Target, the STAS domain of the Bacillus subtilis RsbT co-antagonist protein RsbRA: SAPLIPVFENITVMPLVGTIDTERAKRIMENLLNGVVKHRSQVVLIDITGVPVVDTMVAHHIIQASEAVRLVGAKCLLAGIRPEIAQTIVNLGIDLSQVITKNTLQKGIQTALEMT

Starting antibody Fv: VH: QVQLVQSGAEVKKPGASVKVSCKASGYTDIFEFVHWVRQAPGQGLEWMGRIFLRDGYTKYAPRLQDRVTMTRDTSTSTVYMELSSLRSEDTAVYYCARVLDDNNQYWGQGTTVTVSS VL: DVVMTQSPLSLPVTLGQPASISCKSSQSLLIRFNIQFLNWFQQRPGQSPRRLIYEGSKLASGVPDRFSGSGSGTDFTLKISRVEAEDVGVYYCMQVLYTPDTFGQGTRLEIK

The two are predicted to dock like this:
Amino acid sequence: SAPLIPVFENITVMPLVGTIDTERAKRIMENLLNGVVKHRSQVVLIDITGVPVVDTMVAHHIIQASEAVRLVGAKCLLAGIRPEIAQTIVNLGIDLSQVITKNTLQKGIQTALEMT
Amino acid sequence: QVQLVQSGAEVKKPGASVKVSCKASGYTDIFEFVHWVRQAPGQGLEWMGRIFLRDGYTKYAPRLQDRVTMTRDTSTSTVYMELSSLRSEDTAVYYCARVLDDNNQYWGQGTTVTVSS
Amino acid sequence: DVVMTQSPLSLPVTLGQPASISCKSSQSLLIRFNIQFLNWFQQRPGQSPRRLIYEGSKLASGVPDRFSGSGSGTDFTLKISRVEAEDVGVYYCMQVLYTPDTFGQGTRLEIK
Repeated sequence: SAPLIPVFENITVMPLVGTIDTERAKRIMENLLNGVVKHRSQVVLIDITGVPVVDTMVAHHIIQASEAVRLVGAKCLLAGIRPEIAQTIVNLGIDLSQVITKNTLQKGIQTALEMT
Repeated sequence: QVQLVQSGAEVKKPGASVKVSCKASGYTDIFEFVHWVRQAPGQGLEWMGRIFLRDGYTKYAPRLQDRVTMTRDTSTSTVYMELSSLRSEDTAVYYCARVLDDNNQYWGQGTTVTVSS
Repeated sequence: DVVMTQSPLSLPVTLGQPASISCKSSQSLLIRFNIQFLNWFQQRPGQSPRRLIYEGSKLASGVPDRFSGSGSGTDFTLKISRVEAEDVGVYYCMQVLYTPDTFGQGTRLEIK
């Protein structure tokens, strides 16, 4: 499963690598919420640099994860959106307007720092 | 080709307030911060604060937080910085900036605020 | 507040010669993922600041490669390999890890 990695006092990163199926998405959600509480995260970054394909199922789970993190009192950012993934999201008509997005992990971390 | 255009120079008396505007052209990325930085005559740069365009979240330098307010109007792509209870040491050039972390950074042209009796 | 200390504060340089500016931070600016939250800016006379270096060592777009940044943690250096007339101005380091963001005092580079 994907661990939450502390980057700075109240900021954690969950790097996702490889294909995400339904079972993995469930474990990712559990780990994400448990890690937010454990680390007392104010901002969590979900890093998809290493995710080869984003389809409607993956996108839906990302949106739900963002909403769940907000409900437990933290902010959530999606980082590592490569150009080909961005094009796929647009082509599939997926609405990520409610999710804060950054194209690299570095930009995501900078934004997270500015939010704390 | 983003340009940040700031409002014109201001002359104010001590105790007054000033509101400087910073209008962006050609862009709508709401997931970015706009920063305000000032520079007193012959002095270095001082960070004043930042505002997140999406939701208006602000963070201010602790020395200014009782006197500074930053707001934004997404319909006009404009951010504002208001500084109240002006003193002579607030005389400075005030800059807005969008500092992108790789290839693009944009600074306004600066707004001179002079506080004199 | 994180104190950023530059040296020298005044730097007269002969055209074509190298220049080096030191910046020291009162706290480490390095975090996980090997990211350093240190910027270098140039302010030419009468102009707005311009970023030269980000993340300690990365060259910003449009900045000539005679500029370079190095260092880690608390000690950082800006170098100009061959100073040109257009390099006249004041150079600032800036940390962006801890709030409030803070600048060094500035180093005035002049052609002698």

The site centres on the target helix running from Leu105 to Met115. VH meets Lys107, Glu114, Met115 and the loop around Ile100, while VL covers Leu105, Gln106, Gln110, Leu113 and a hydrophobic strand bearing Ile5, Val7 and Phe8. Binder residues always carry VH or VL, the rest belong to the target, and numbering is sequential along each chain. Every binding outcome here comes from assessing a predicted structure, so neither contacts nor outcomes are measured.

Q: With the starting design as the parent sequence, what do VL Arg32Pro and VL Phe37Leu do in CDR-L1?

A: Predicted affinity holds level, and the parent sequence stays. The proline rests against Val7 where the arginine lay against Ile5. The smaller leucine keeps the phenylalanine's contact with Leu113 but falls short of Gln110.

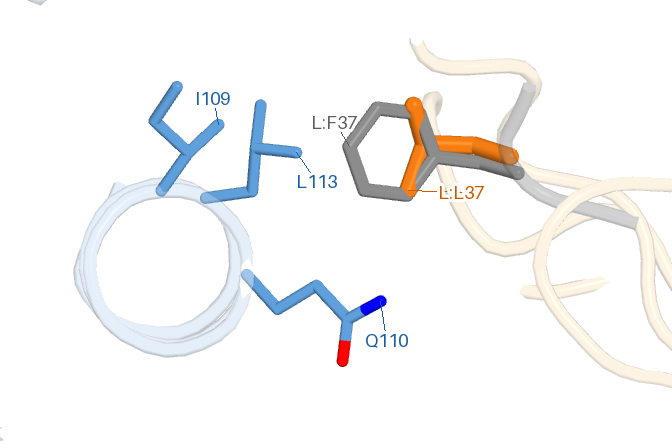
VL Phe37Leu beside Ile109, Gln110 and Leu113, with the old side chain gray, the new one orange and target residues blue. Throughout, dashed lines are the polar contacts of just the one model drawn; the text goes by what most predictions agree on, which may be fewer bonds.

Q: What if VL Phe37Leu comes with VL Arg32Leu instead?

A: This mutant comes out behind in the prediction. VL Leu32 also trades Ile5 for Val7, while VL Ile31 loses Val7 and VL Phe33 loses Val13. Only VL position 32 differs from the previous mutant, so leucine there may unsettle its neighbours more than proline does.

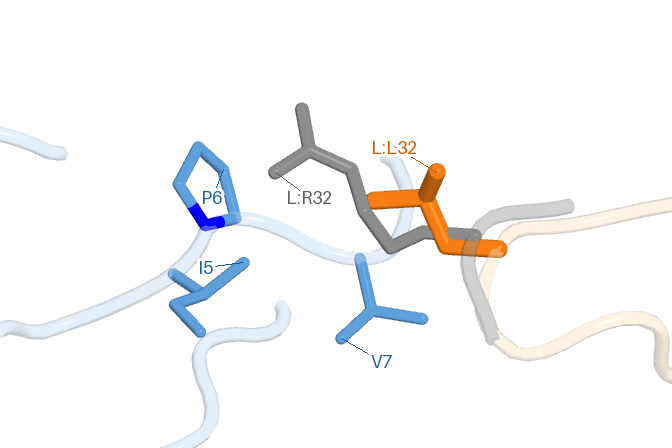
VL Arg32Leu beside Ile5, Pro6 and Val7.

Q: How does VH Arg50Lys fare in CDR-H2?

A: Predicted affinity falls sharply. The arginine lies against Glu114 and hydrogen-bonds to its backbone, whereas the lysine mutant cannot be placed reliably. Positive charge alone seems insufficient, perhaps because lysine lacks arginine's reach and flat guanidinium group.

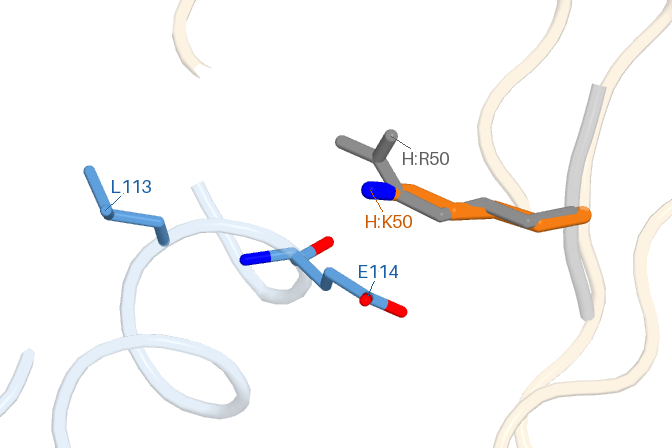
VH Arg50Lys beside Leu113 and Glu114.

Q: What follows from VL Glu55Ser in CDR-L2?

A: It is predicted to be tolerated, without gain, and is not kept. Serine hydrogen-bonds to Gln106, which the glutamate simply leaned against, and VL Lys58 bonds to it too. VL Ile31 loses Val7 and Phe8, possibly offsetting those additions.

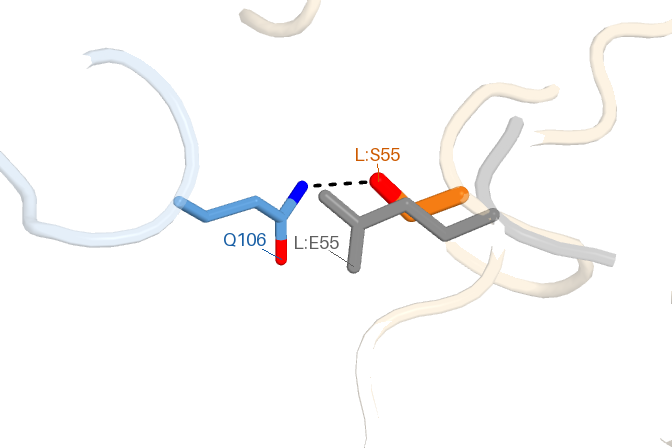
VL Glu55Ser beside Gln106.

Q: What about VL Phe33Tyr in CDR-L1 with VL Leu97Tyr in CDR-L3?

A: The pair is predicted to improve binding, and both edits enter the parent sequence. VL Tyr33 keeps Val7 and Leu105 but gives up Ile5 and Val13, and VL Tyr97 keeps Phe8 but releases Leu113. Meanwhile VL Ile31 picks up Leu113, and VL Arg32 forms a backbone-to-backbone hydrogen bond with Val7. That rearrangement may explain the gain, though neither edit can be credited alone.

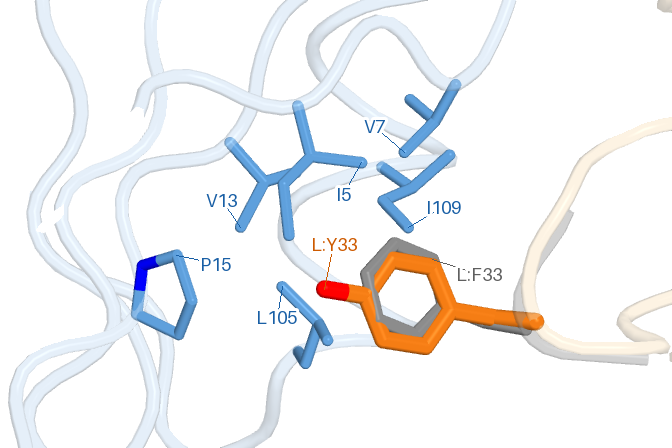
VL Phe33Tyr among Ile5, Val7, Val13 and Leu105.

Q: What happens with VH Phe31Asn in CDR-H1 and the reversion VL Tyr97Leu?

A: Predicted affinity rises, making this mutant the parent sequence. VH Asn31 loses Val99, retains Ile100 and the backbone hydrogen bond to Lys102, and adds a hydrogen bond to Thr101. VL Leu97 regains Leu113 alongside Phe8. An amide plausibly suits the threonine hydroxyl, and leucine the hydrophobic patch, but their contributions are not separated.

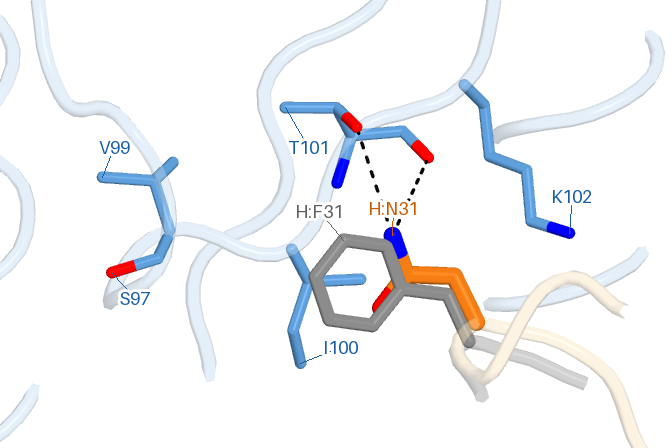
VH Phe31Asn beside Val99, Ile100, Thr101 and Lys102.

Q: How do VL Arg32Trp and, in CDR-L3, VL Tyr98Ile compare?

A: Together they are predicted to impair binding. Tryptophan still covers Ile5 and Val7 but lacks the arginine's hydrogen bond to the Pro6 backbone. Isoleucine only grazes Phe8, against which the tyrosine ring rested. Either loss could be responsible.

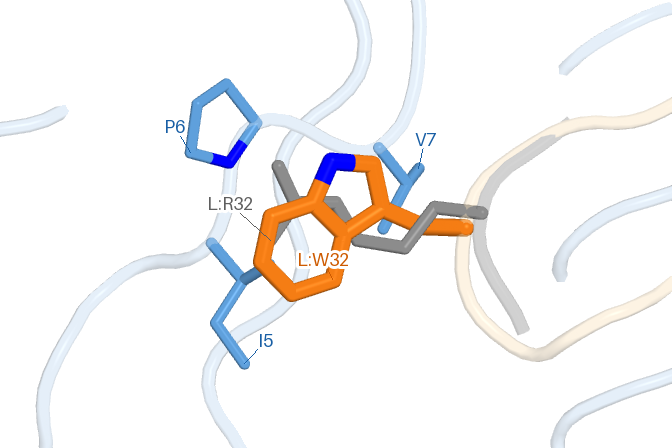
VL Arg32Trp beside Ile5, Pro6 and Val7.

Q: What comes of VH Arg50Asn with VL Tyr33Met?

A: This mutant is less likely to bind, by the model. The short asparagine scarcely reaches Glu114 and loses the bond to its backbone. Methionine holds Val7 but not Leu105 or Ile109, suggesting that a ring spans strand and helix better, although the two effects are entangled.

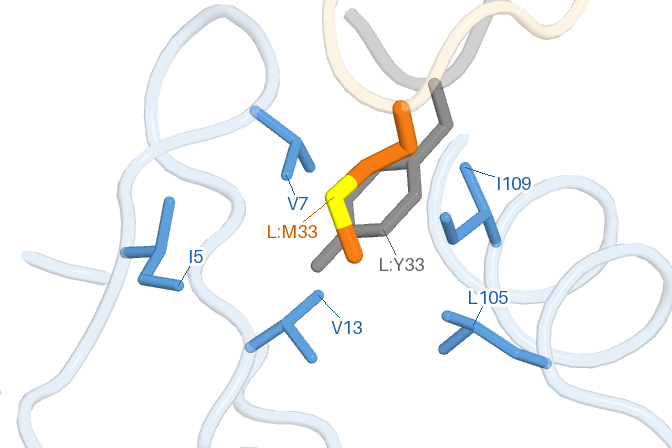
VL Tyr33Met among Val7, Leu105 and Ile109.

Q: And VH Asp101Tyr in CDR-H3 with VL Tyr33Phe?

A: The prediction hardly moves, so neither is kept. VH Tyr101 lies against Gln110 and Glu114, where the aspartate only brushed Lys107, and VL Phe33 adds Val13. Elsewhere VL Ile31 loses Phe8 and VL Ile35 loses Ile109, which may cancel the extra packing.

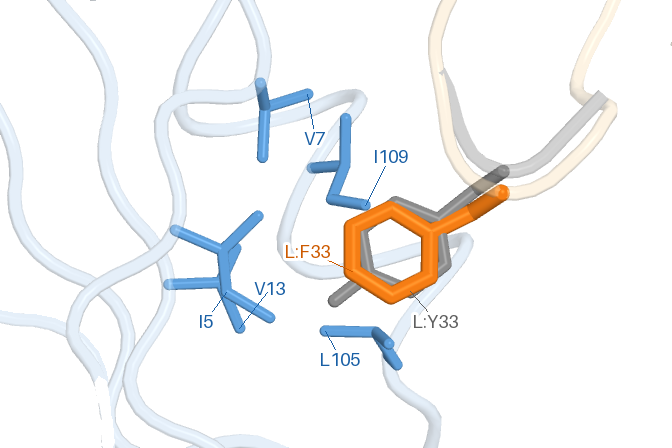
VL Tyr33Phe among Val7, Val13, Leu105 and Ile109.

Q: What do VH Glu32Trp in CDR-H1 and VH Lys59Tyr in CDR-H2 bring?

A: They are predicted to be severely damaging. Tryptophan, like the glutamate, only skims Lys102. VH Tyr59 replaces a faint touch on Thr116 with packing against Met115 and Thr116, plus hydrogen bonds to Lys75 and the Met115 backbone. However, VH Tyr57 loses its hold on Met115. Displacing it may be the cost, though the tryptophan cannot be cleared.

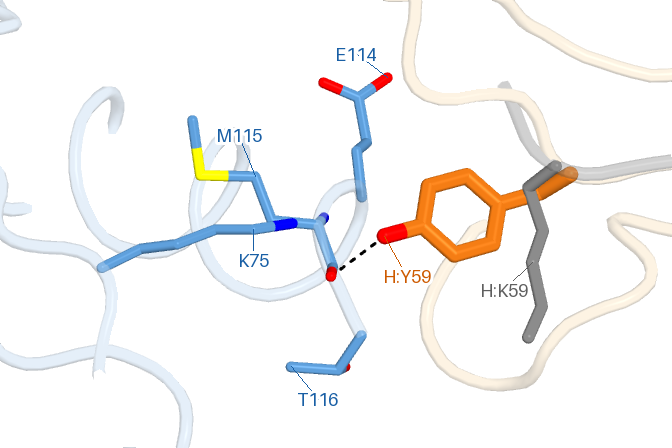
VH Lys59Tyr beside Lys75, Met115 and Thr116.

Q: How does VH Arg50Lys behave in the present parent sequence?

A: It again lands far behind in the prediction. The arginine's grip on Glu114 gives way to a complex with no dependable arrangement, reinforcing the inference that side-chain shape matters here.

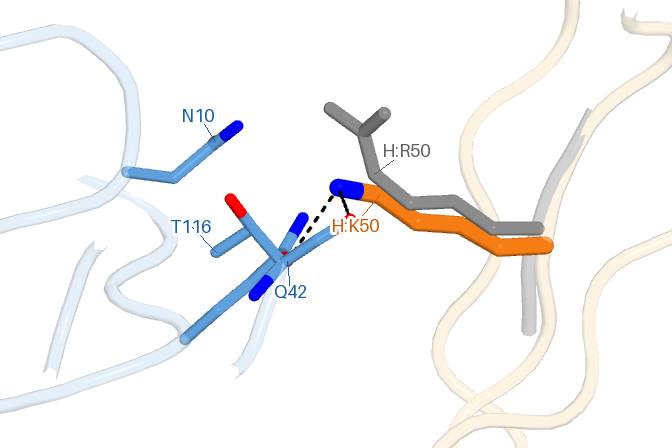
VH Arg50Lys, with the parent binder overlaid on the mutant's pose and Asn10, Gln42 and Thr116 drawn.

Q: What does VL Ile35Leu do in CDR-L1?

A: Predicted binding is essentially unchanged, and isoleucine stays. Both isomers sit against Gln106 and Ile109, so the position of the branch appears unimportant.

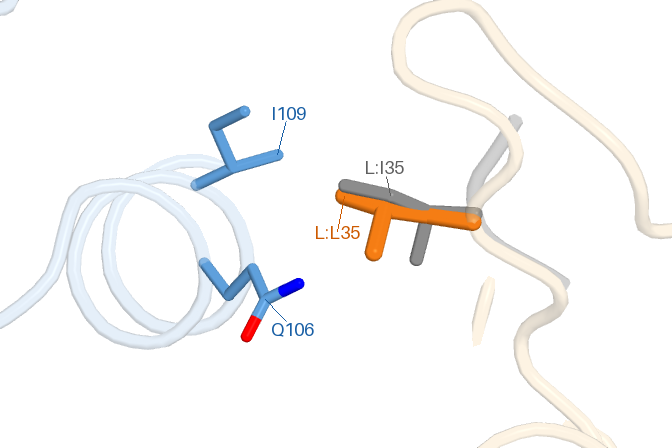
VL Ile35Leu beside Gln106 and Ile109.

Q: What about VH Asp102Tyr in CDR-H3?

A: The edit is predicted to be tolerated but is not carried forward. Tyrosine still lies along Lys107, without the aspartate's salt bridge, so that charge pair seems dispensable.

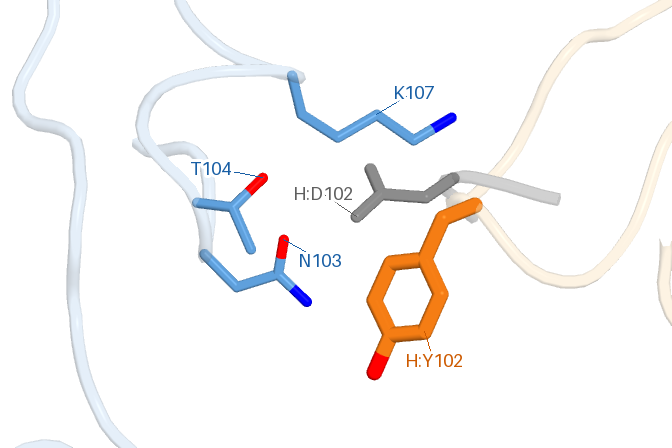
VH Asp102Tyr beside Asn103, Thr104 and Lys107.

Q: How does VH Arg54Lys fare in CDR-H2?

A: It draws level in the prediction, and arginine remains. Lysine loses contact with Ile100 but preserves the hydrogen bonds to the Ser97 and Val99 backbones, for which either donor apparently serves.

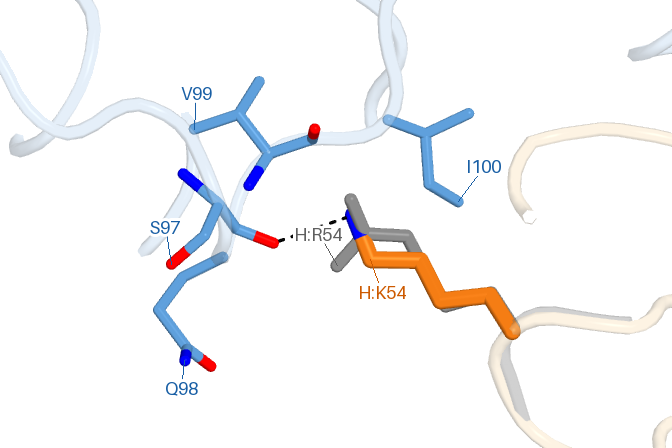
VH Arg54Lys beside Ser97, Val99 and Ile100.

Q: What follows from VH Asn31Tyr with VH Tyr57Ala in CDR-H2?

A: Predicted affinity falls steeply. VH Tyr31 keeps Ile100 and Lys102 while exchanging the Thr101 hydrogen bond for bonds to the Ser97 and Val99 backbones. Alanine supplies neither the packing nor the backbone bond that VH Tyr57 made with Met115, and VH Phe52 loses Met115 as well. Uncovering that methionine is a likely cause, though not an isolated one.

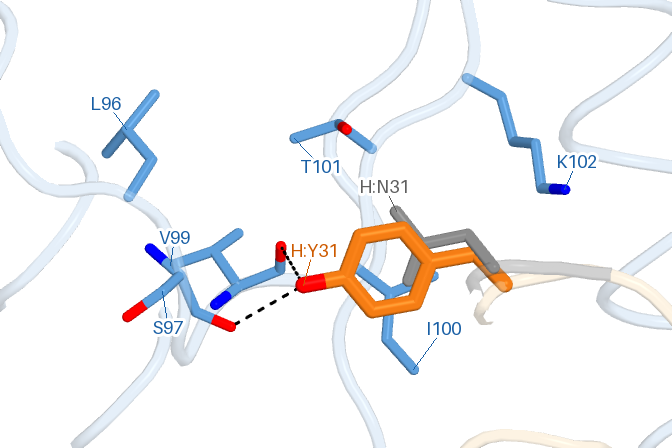
VH Asn31Tyr beside Ser97, Val99, Ile100, Thr101 and Lys102.

Q: What does VL Phe37Leu do on its own?

A: It comes out slightly ahead in the prediction and joins the parent sequence. Leucine keeps Leu113 and leaves Gln110, which now hydrogen-bonds to VL Glu55. Removing the ring may free the glutamine for a polar partner.

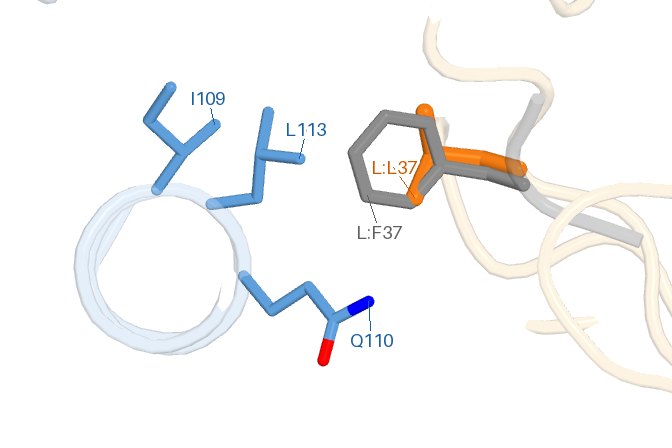
VL Phe37Leu beside Ile109, Gln110 and Leu113.

Q: How do VL Tyr33Phe and VL Ile35Leu act together?

A: Predicted affinity stays about the same, and neither is adopted. Phenylalanine adds Ile5 and Val13 to the tyrosine's contacts, and leucine adds Gln106 to Ile109. The contacts do not explain why this brings no gain.

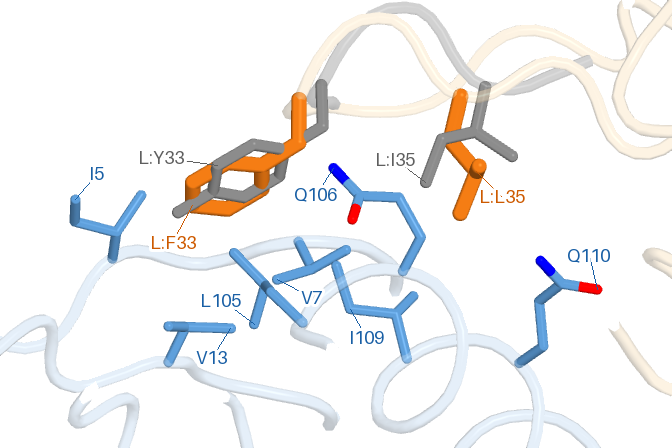
VL Tyr33Phe and VL Ile35Leu among Ile5, Val7, Val13, Gln106 and Ile109.

Q: And VL Tyr33Phe alone?

A: By the model it is about as likely to bind, so tyrosine stays. The ring retains Val7, Leu105 and Ile109 and gains Val13, while VL Glu55 loses its bond to Gln110. The hydroxyl appears optional in this setting.

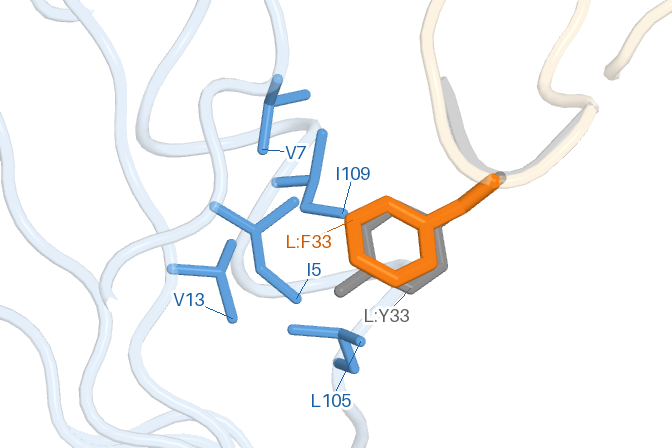
VL Tyr33Phe among Val7, Val13, Leu105 and Ile109.

Q: What comes of VH Arg54Trp with VH Val99Glu in CDR-H3?

A: The pair is predicted to be neutral and is not kept. Tryptophan gives up the Ser97 backbone bond and spreads over Gln98, Val99 and Ile100. Glutamate forms a salt bridge with Lys107, which the valine hardly reached, and hydrogen-bonds to Gln110. Possibly in exchange, VH Asn31 loses Ile100 and VL Glu55 loses Gln110.

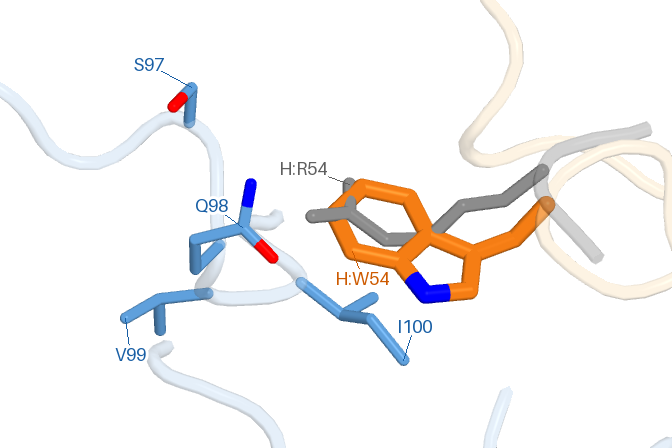
VH Arg54Trp beside Ser97, Gln98, Val99 and Ile100.

The best design of the series carries VH Phe31Asn, VL Phe33Tyr and VL Phe37Leu, and it comes out far ahead of the start in the prediction, with a confidently modelled interface. Its sequence is: VH: QVQLVQSGAEVKKPGASVKVSCKASGYTDINEFVHWVRQAPGQGLEWMGRIFLRDGYTKYAPRLQDRVTMTRDTSTSTVYMELSSLRSEDTAVYYCARVLDDNNQYWGQGTTVTVSS VL: DVVMTQSPLSLPVTLGQPASISCKSSQSLLIRYNIQLLNWFQQRPGQSPRRLIYEGSKLASGVPDRFSGSGSGTDFTLKISRVEAEDVGVYYCMQVLYTPDTFGQGTRLEIK

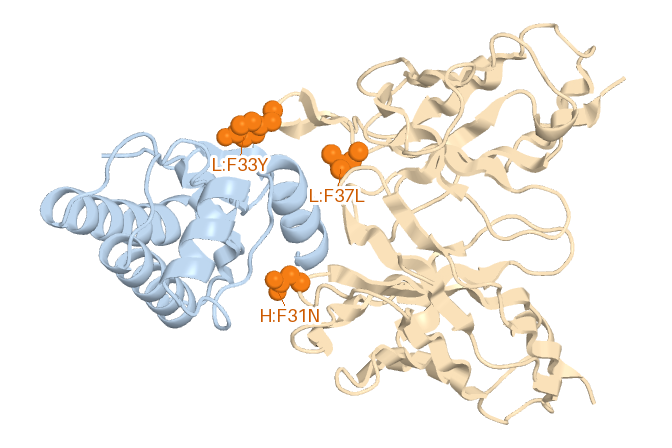
The whole final complex, with the target pale blue, the binder pale orange and side chains that differ from the start as orange spheres.

The predictions favor a binder that holds the end of the target helix, at Glu114 and Met115. The clearest requirement is arginine at VH 50, bonding to the Glu114 backbone, with VH His35 also engaging that glutamate. The aromatic VH Phe33, VH Phe52 and VH Tyr57 surround Met115. Beside the Ile100 loop, the best design has a small polar side chain at VH 31, though its benefit is seen only in a paired edit.

On the hydrophobic side, the predictions favor tyrosine or phenylalanine at VL 33 to bridge Val7, Leu105 and Ile109, and slightly prefer leucine at VL 37 against Leu113. VL Leu97 and VL Tyr98 cover Phe8. There is more freedom at VH 54, VH 102, VL 35 and VL 55.

They argue against replacing VH Arg50, even with lysine. Less directly, they argue against edits that pull VH Tyr57 off Met115, against leucine at VL 32, and against tryptophan there combined with loss of the VL Tyr98 ring. Extra contacts from CDR-H3 bring no clear predicted gain, so preserving the established ones comes first.